The target is a DUF6318 domain-containing protein.

Target sequence: MHVESTEAMEKFIYYWASSRNFAVQTGDITFVGKQVSSDYKEEADTYANWKALYASGGWAVGGEIEPRPYMDGVISHGDGYYSVPINYLMNDVAYFSEGKVTTYHLADEGKRGFELKIQFADDGNWYVIDQLVVGQ

Starting minibinder sequence: MKELSFKELYKIQYKASKKNAKKIIEVMNSGDYDPEAEKYIKKAYKYALKTIKEYEEEYGKEE

In silico complex, binder last:
């Protein structure tokens, strides 16, 4: 997936989702944190919150995503920048601390569409750089 | 930096799910939670069991 192709782009999206699922279930954001631009602050803050939860003795169950990218709809913006129309199957997430449920979030119905913004950078790697909710 | 394979990520998630399933049983046995949270605790248990079951169907039971 270290090439600028549609096939590599799709593989990267699934690898990012798998790394994200690993992070929410372990608190280890080492791998997912390297795949996301520091400028995508909302996503980076989510990872930092998972890391902090696990460091304090908390943990999470659920929160997994299954990406459904629509690769036929990929738009190239030039200079390695792309937009990918995408939906997710999402699990609800429960956060536990001190042996109790402290927070829980219901997943949406999986009906919202997203525009996933990604970049193939000069270092030969793909990065997630932003994501926007789009109309259904 | 060294990438993990999809299988390596999945195996670690499977082990975490086994640990979490045990923790959820402890929470349920304690009874120390808001009654409103019970359905979410049970859902969380189902998600952990689903991950365990799917992994073991693919790769067999592991420690």
């Amino acid at each position: 997936m270290h090439v600028e192709s549609t096939e590599a782009m799709e593989k990267f999206i699934y690898y990012w989702a798998s790394s994200r699922n690993f992070a929410v279930q372990t608190g280890d954001i080492t791998f997912v944190g390297k795949q996301v631009s520091s400028d995508y602050k909302e996503e980076a803050d989510t990872y930092a919150n998972w890391k902090a939860l696990y460091a304090s003795g908390g943990w999470a169950v659920g929160g997994e995503i299954e990406p459904r990218p629509y690769m036929d709809g990929v738009i190239s913006h030039g200079d390695g920048y792309y937009s990918v129309p995408i939906n997710y199957l999402m699990n609800d997430v429960a956060y536990f601390s001190e042996g109790k449920v402290t927070t829980y979030h219901l997943a949406d119905e999986g009906k919202r569409g997203f525009e996933l913004k990604i970049q193939f950078a000069d270092d030969g790697n793909w990065y997630v750089i932003d994501q926007l909710v789009v109309g259904q | 930096m060294k990438e993990l394979s999809f299988k390596e990520l999945y195996k670690i998630q499977y082990k975490a799910s086994k640990k979490n399933a045990k923790k959820i049983i402890e929470v349920m046995n304690s009874g120390d939670y808001d009654p409103e949270a019970e359905k979410y605790i049970k859902k969380a248990y189902k998600y952990a069991l689903k991950t365990i079951k799917e992994y073991e169907e693919e790769y067999g039971k592991e420690e």

All structures and outcomes described here come from computation, not from experiment.

The first variant changes K to T at position 43 and Y to H at position 47, both in the binder's second helix. The prediction flags a possible loss of affinity. Neither the starting design nor this variant can be placed reliably on the target, so contacts cannot explain the difference. The starting design remains the template, the best design so far and the one on which the next variant is built.

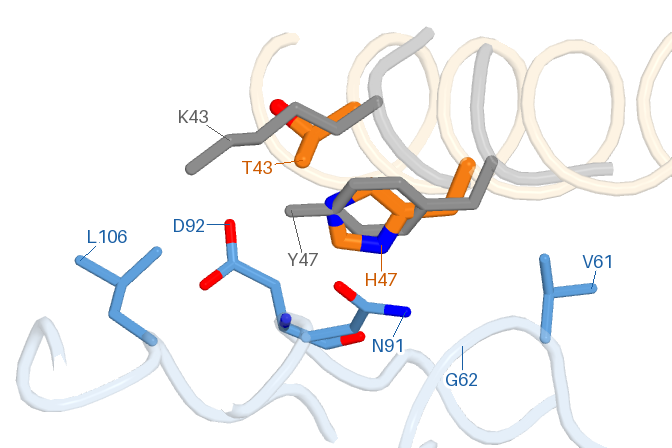
K to T at position 43 and Y to H at position 47, with old side chains in gray, new ones in orange, and target residues including G62, N91 and D92 in blue. Throughout, dashed lines are the polar contacts of just the one model drawn; a bond that most other predictions lack is treated as absent in the text.

The next variant changes F to Y at position 6, in the first helix, and Y to Q at position 33, in the loop between the helices. With these changes, the complex is predicted to be more stable. The binder now takes up a defined position. Its Y6 rests against target S18, while its Q33 hydrogen bonds to the backbone of target G99 and lies against target K100. Either change could be responsible, and both enter the template.

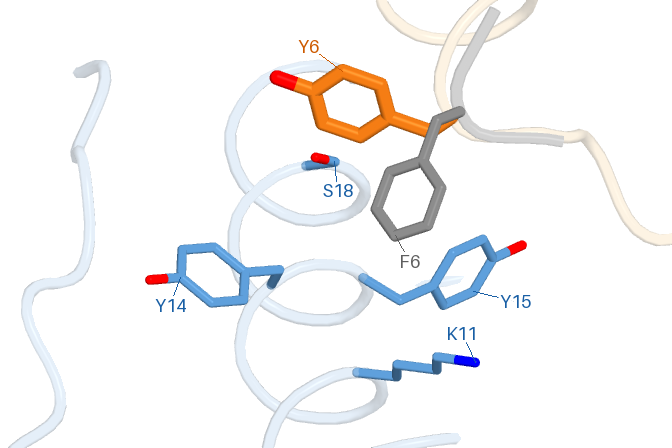
F to Y at position 6, with target K11, Y14, Y15 and S18.

Changing A to V at position 16, in the first helix, together with Y to Q at position 40, in the second, is predicted to help binding. Binder A16 sits against target Q25, whereas V16 only grazes Q25 and T26. Position 40 meets target Y104 with either side chain. Elsewhere, binder Q13 shifts from target Q25 to F22, binder Y47 gains contact with target G62, and binder N20 loses its hydrogen bonds to target Q25 and the A60 backbone. The new packing may outweigh those bonds. Both changes are kept.

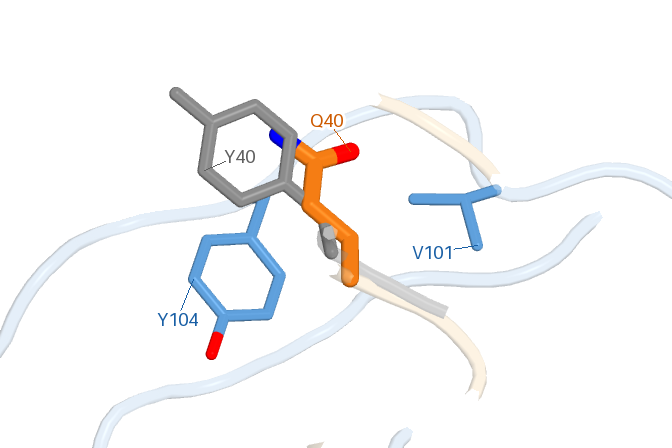
Y to Q at position 40, with target V101 and Y104.

With M to A at position 1, at the binder's N terminus, and K to Y at position 23, in the first helix, predicted binding strength is far lower than for the template. Binder M1 only brushes target K34, while A1 forms a backbone hydrogen bond to it. Position 23 lies against target W59 before and after. These contacts do not explain so large a loss, and neither change is kept.

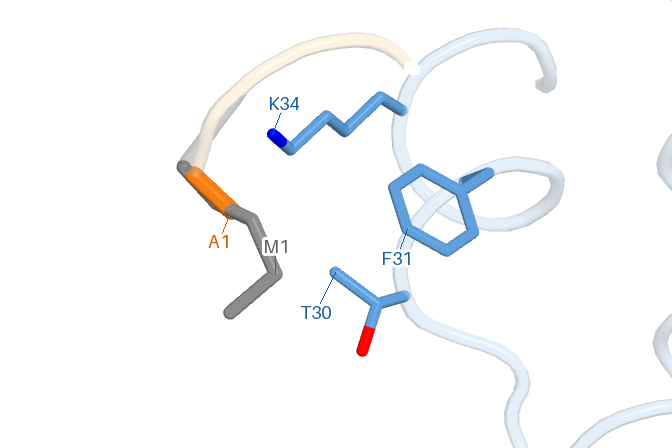
M to A at position 1, with target T30, F31 and K34.

A single change, K to F at position 43 in the second helix, is flagged as possibly making no difference to predicted affinity. Binder K43 forms a salt bridge with target D92, which the phenyl ring trades for packing against target D92 and Y104. Nearby, binder Y47 leaves target D92 for V61 and a hydrogen bond to E64. Binder Q40 gains contact with target V101, and binder I24 loses contact with target V61. The gains and losses appear to cancel, and the template keeps K43.

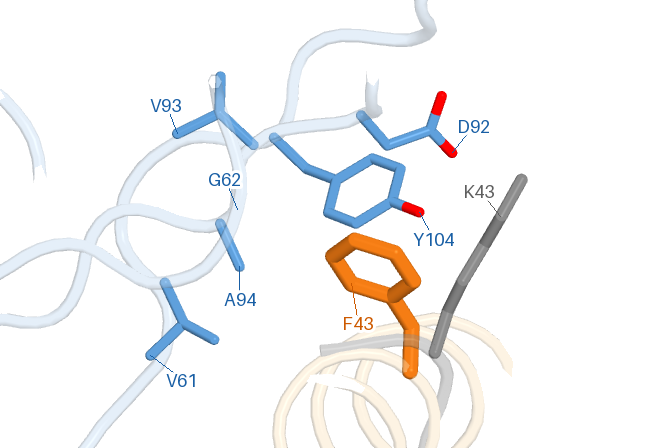
K to F at position 43, with target residues including V61, D92 and Y104.

If the binder acquires Q to L at position 13, in the first helix, the complex is expected to be less stable. Binder Q13 lies against target N21 and F22, but the leucine meets target Q25 instead. Binder V16 also settles against Q25, and binder N20 regains its hydrogen bonds to target Q25 and the A60 backbone. A plausible reading is that contact near F22 is worth more than contact near Q25, so a more hydrophobic side chain need not pack more usefully. Q13 stays.

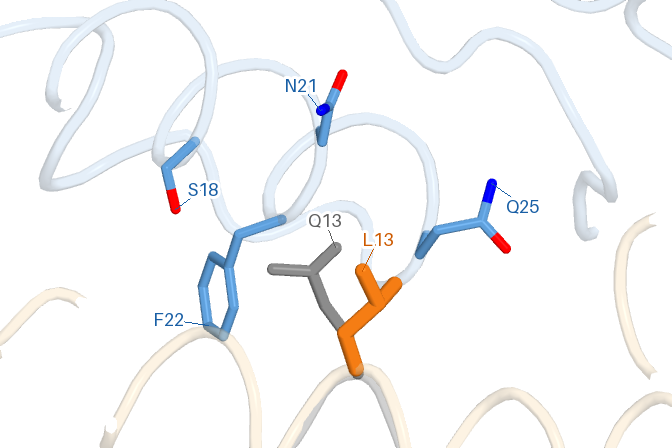
Q to L at position 13, with target S18, N21, F22 and Q25.

Changing L to M at position 9 and V to L at position 27, both in the first helix, helps binding in the prediction. Binder L9 contacts target Y15, F22 and F31, whereas M9 contacts Y15, S18 and F22. Binder L27 touches target F96 and G99, as the valine does. Binder L4 also gains contact with target F22, while binder I24 loses target V61. Flexible methionine may fit better among the aromatic rings, or the longer leucine may fill its site more fully. Both changes pass into the template.

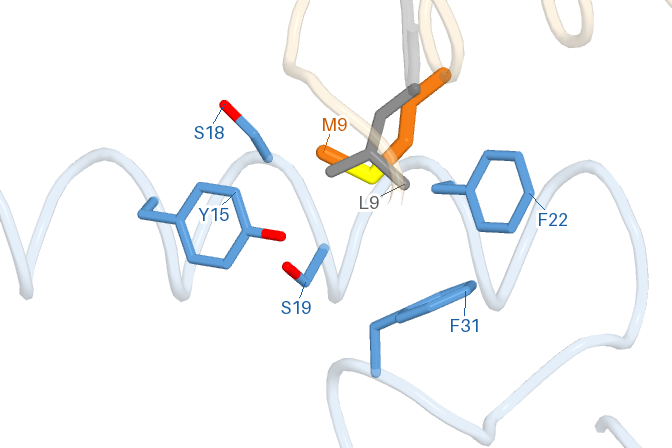
L to M at position 9, with target Y15, S18, S19, F22 and F31.

For the variant with Q to E at position 13 and V to A at position 16, computed binding strength seems lower than for the template. Binder E13 lies against target F22 just as Q13 does. Binder A16 keeps a faint contact with target Q25 but no longer reaches T26, and binder N20 recovers its hydrogen bond to the target A60 backbone. A negative charge beside an aromatic ring may be costly, as may the smaller side chain at position 16, but the effects cannot be separated. The template is unchanged.

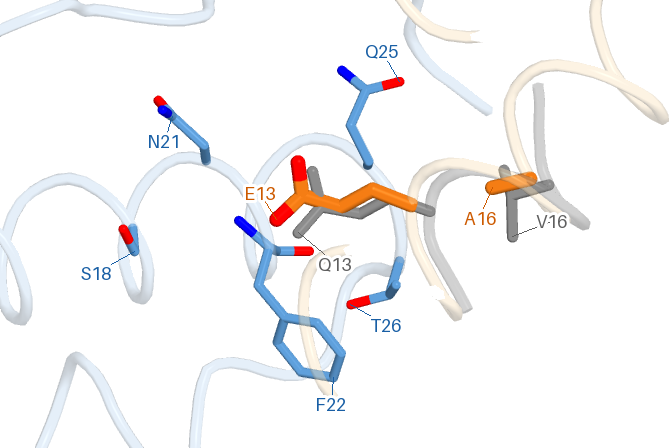
Q to E at position 13 and V to A at position 16, with target residues including F22, Q25 and T26.

The next variant combines M to Y at position 9 with Q to S at position 33. The prediction flags a possible large loss of affinity. In the template, binder M9 nestles against target Y15, S18 and F22, while binder Q33 now only skims target G99 and K100. The variant has no reliable placement on the target. A rigid, bulky tyrosine may not fit where methionine does, although the loop change could also contribute. Both are discarded.

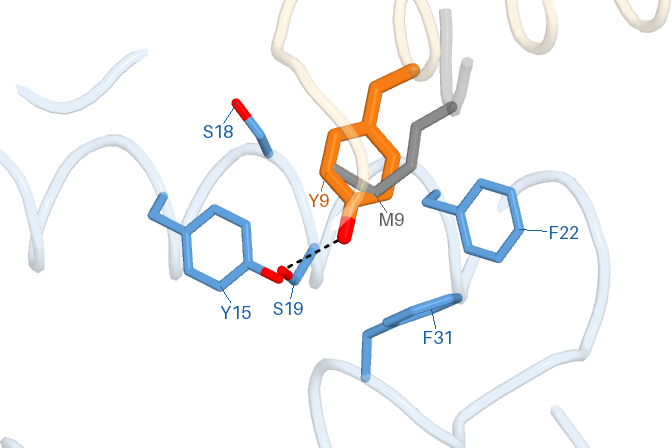
M to Y at position 9, with target Y15, S18, S19, F22 and F31.

Assuming the binder acquires S to R at position 17, in the first helix, the modelled complex is more stable. The serine makes no lasting contact with the target, whereas the long, positively charged arginine forms a salt bridge with target E64. Binder Y47 leaves target D92 and hydrogen bonds to target E64 and N91, and binder E3 gains a hydrogen bond to target H2. Because the change is made alone, the gain belongs to it, probably through the charge pair and the rearrangement around it. R17 joins the template.

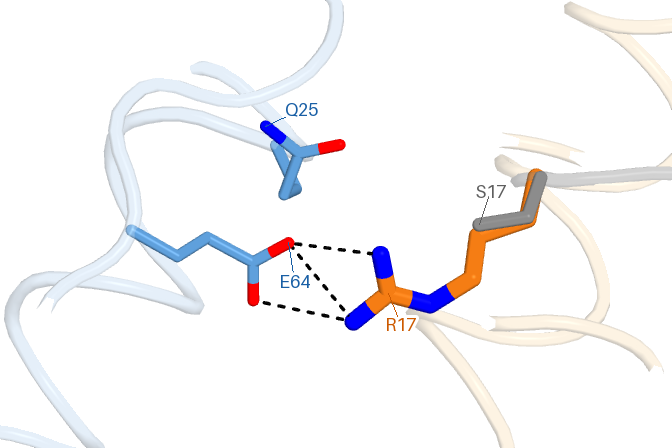
S to R at position 17, with target Q25 and E64.

The change of L to P at position 4, in the binder's N-terminal loop, is predicted to be neutral for binding. Both residues make a backbone hydrogen bond to target Y15 and touch target F31, but proline lacks the leucine's contact with target F22. That contact seems dispensable, or perhaps proline's stiffer backbone compensates for it. The template keeps L4.

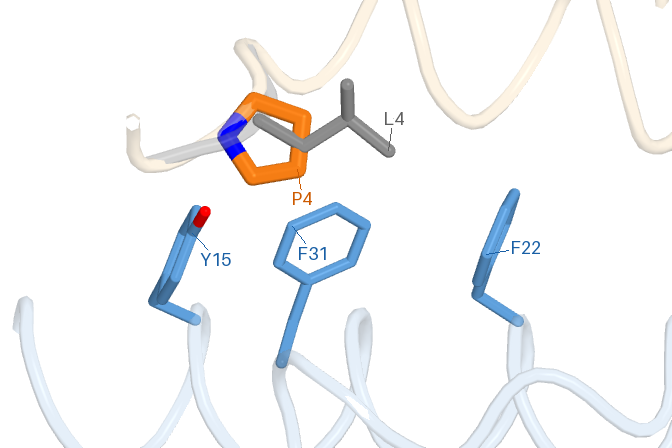
L to P at position 4, with target Y15, F22 and F31.

With Y to F at position 6 and Q to H at position 40, predicted binding strength appears lower than for the template. Binder Y6 lies against target Y15 and S18 and hydrogen bonds to the Y15 backbone. Phenylalanine, lacking the hydroxyl, retains only the S18 contact. Position 40 meets target Y104 either way. Binder E3 also loses its hydrogen bond to target H2, while binder Q33 settles against target K100. The missing hydroxyl is a likely cause, though it is not tested alone. Neither change is adopted.

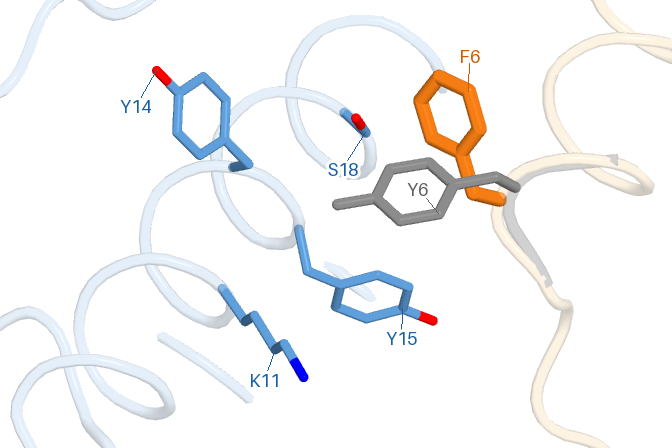
Y to F at position 6, with target K11, Y14, Y15 and S18.

Pairing L to P at position 4 with Y to H at position 47 is flagged as possibly leaving computed affinity unchanged. The proline behaves as before. Binder H47 preserves the tyrosine's packing with target G62 and N91 and its hydrogen bond to target E64, losing the bond to N91 but adding contact with V61. Binder Q13 and R17 both reach target Q25, and binder N20 trades target V61 for a hydrogen bond to the A60 backbone. Since the proline alone is neutral, histidine, another polar aromatic residue, seems an adequate substitute here. The template stays as it is.

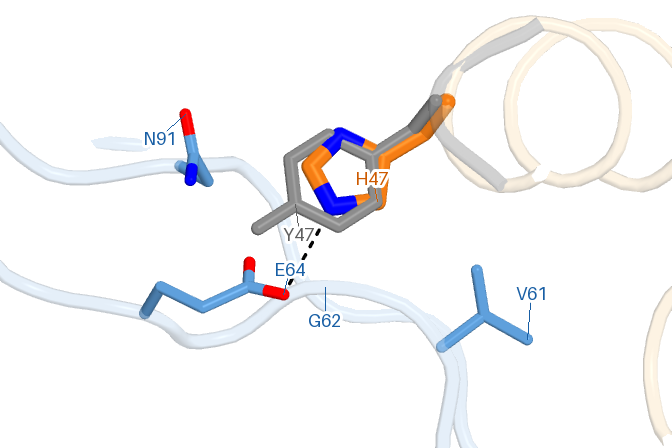
Y to H at position 47, with target V61, G62, E64 and N91.

If the binder takes K to R at position 23, the complex is expected to be about as stable as before. Both side chains lie against target W59. Each is long and positively charged, features that suit a tryptophan ring, which may be why they appear interchangeable. K23 is retained.

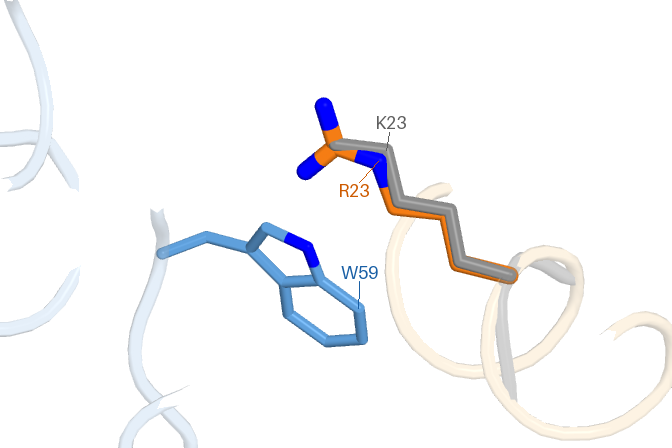
K to R at position 23, with target W59.

Combining L to P at position 4 with K to R at position 23 is neutral for predicted binding. Binder P4 again keeps the backbone hydrogen bond to target Y15 and the contact with F31 while giving up F22, and binder R23 stays on target W59. These distant changes appear to offer no more together than apart, and neither is carried forward.

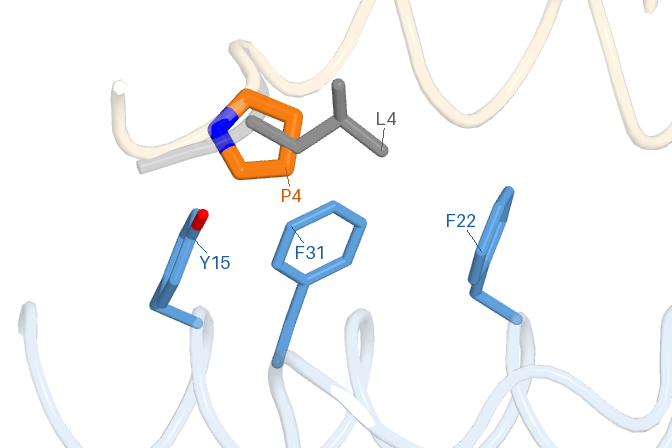
L to P at position 4, with target Y15, F22 and F31.

For K to R at position 23 together with D to N at position 32, in the loop between the helices, modelled binding strength seems level with the template. Position 23 keeps its contact with target W59. Neither binder D32 nor N32 engages the target consistently, which probably explains why removing the negative charge matters little. The template is unchanged.

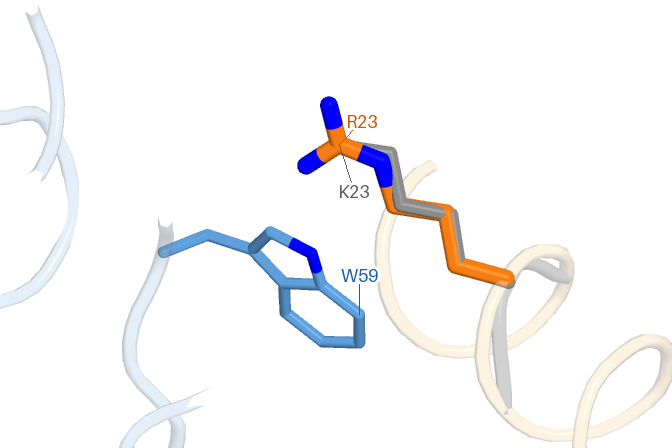
K to R at position 23, with target W59.

The best design overall is the template that emerges from S to R at position 17. It also carries F to Y at position 6, L to M at position 9, A to V at position 16, V to L at position 27, Y to Q at position 33 and Y to Q at position 40. It is predicted to bind far better than the starting design, with a confidently modelled interface.

Final sequence: MKELSYKEMYKIQYKVRKKNAKKIIELMNSGDQDPEAEKQIKKAYKYALKTIKEYEEEYGKEE

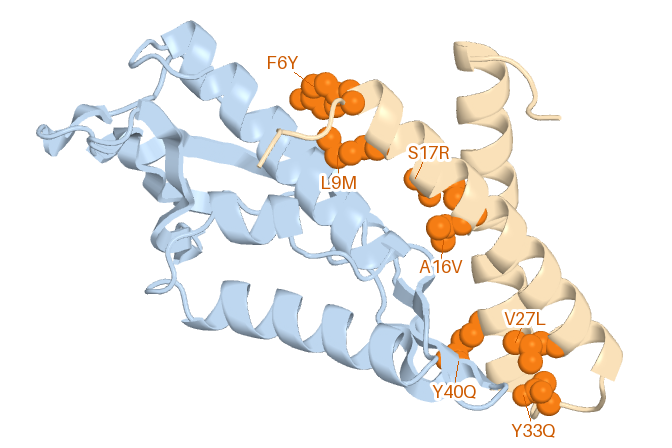
The whole final complex, with the target in pale blue, the binder in pale orange, and side chains that differ from the start as orange spheres.

The predictions favor a binder that covers both a helical and a strand-rich surface of this target. On the helical side, target Y15, S18, F22 and F31 are met by binder L4, Y6, M9, I12 and Q13. The favored combination has tyrosine at position 6, able to hydrogen bond to the target backbone, and a flexible hydrophobic side chain at position 9, although neither is tested in isolation. Glutamine is preferred at position 13. Position 4 accepts leucine or proline, both of which preserve its backbone hydrogen bond.

On the strand side, the predictions favor a long, positive side chain at binder position 17 to pair with target E64, the only gain traced to a single change. A polar aromatic residue at position 47, tyrosine or histidine, reaches the same glutamate. Binder N20, I24 and either lysine or arginine at position 23 cover target W59. The nonpolar binder residues L27, I41 and A44 meet the patch formed by target V61, F96 and V101, while binder Q40 and K43 lie against target Y104.

The predictions argue against leucine at position 13 and, most strongly, against tyrosine at position 9 or 23, although each tyrosine is tried only alongside another change. The same caution applies to avoiding glutamate at position 13 and phenylalanine at position 6. An added hydrogen bond is not enough to recommend a change, since no variant that restores the bond from binder N20 to the target A60 backbone improves predicted binding.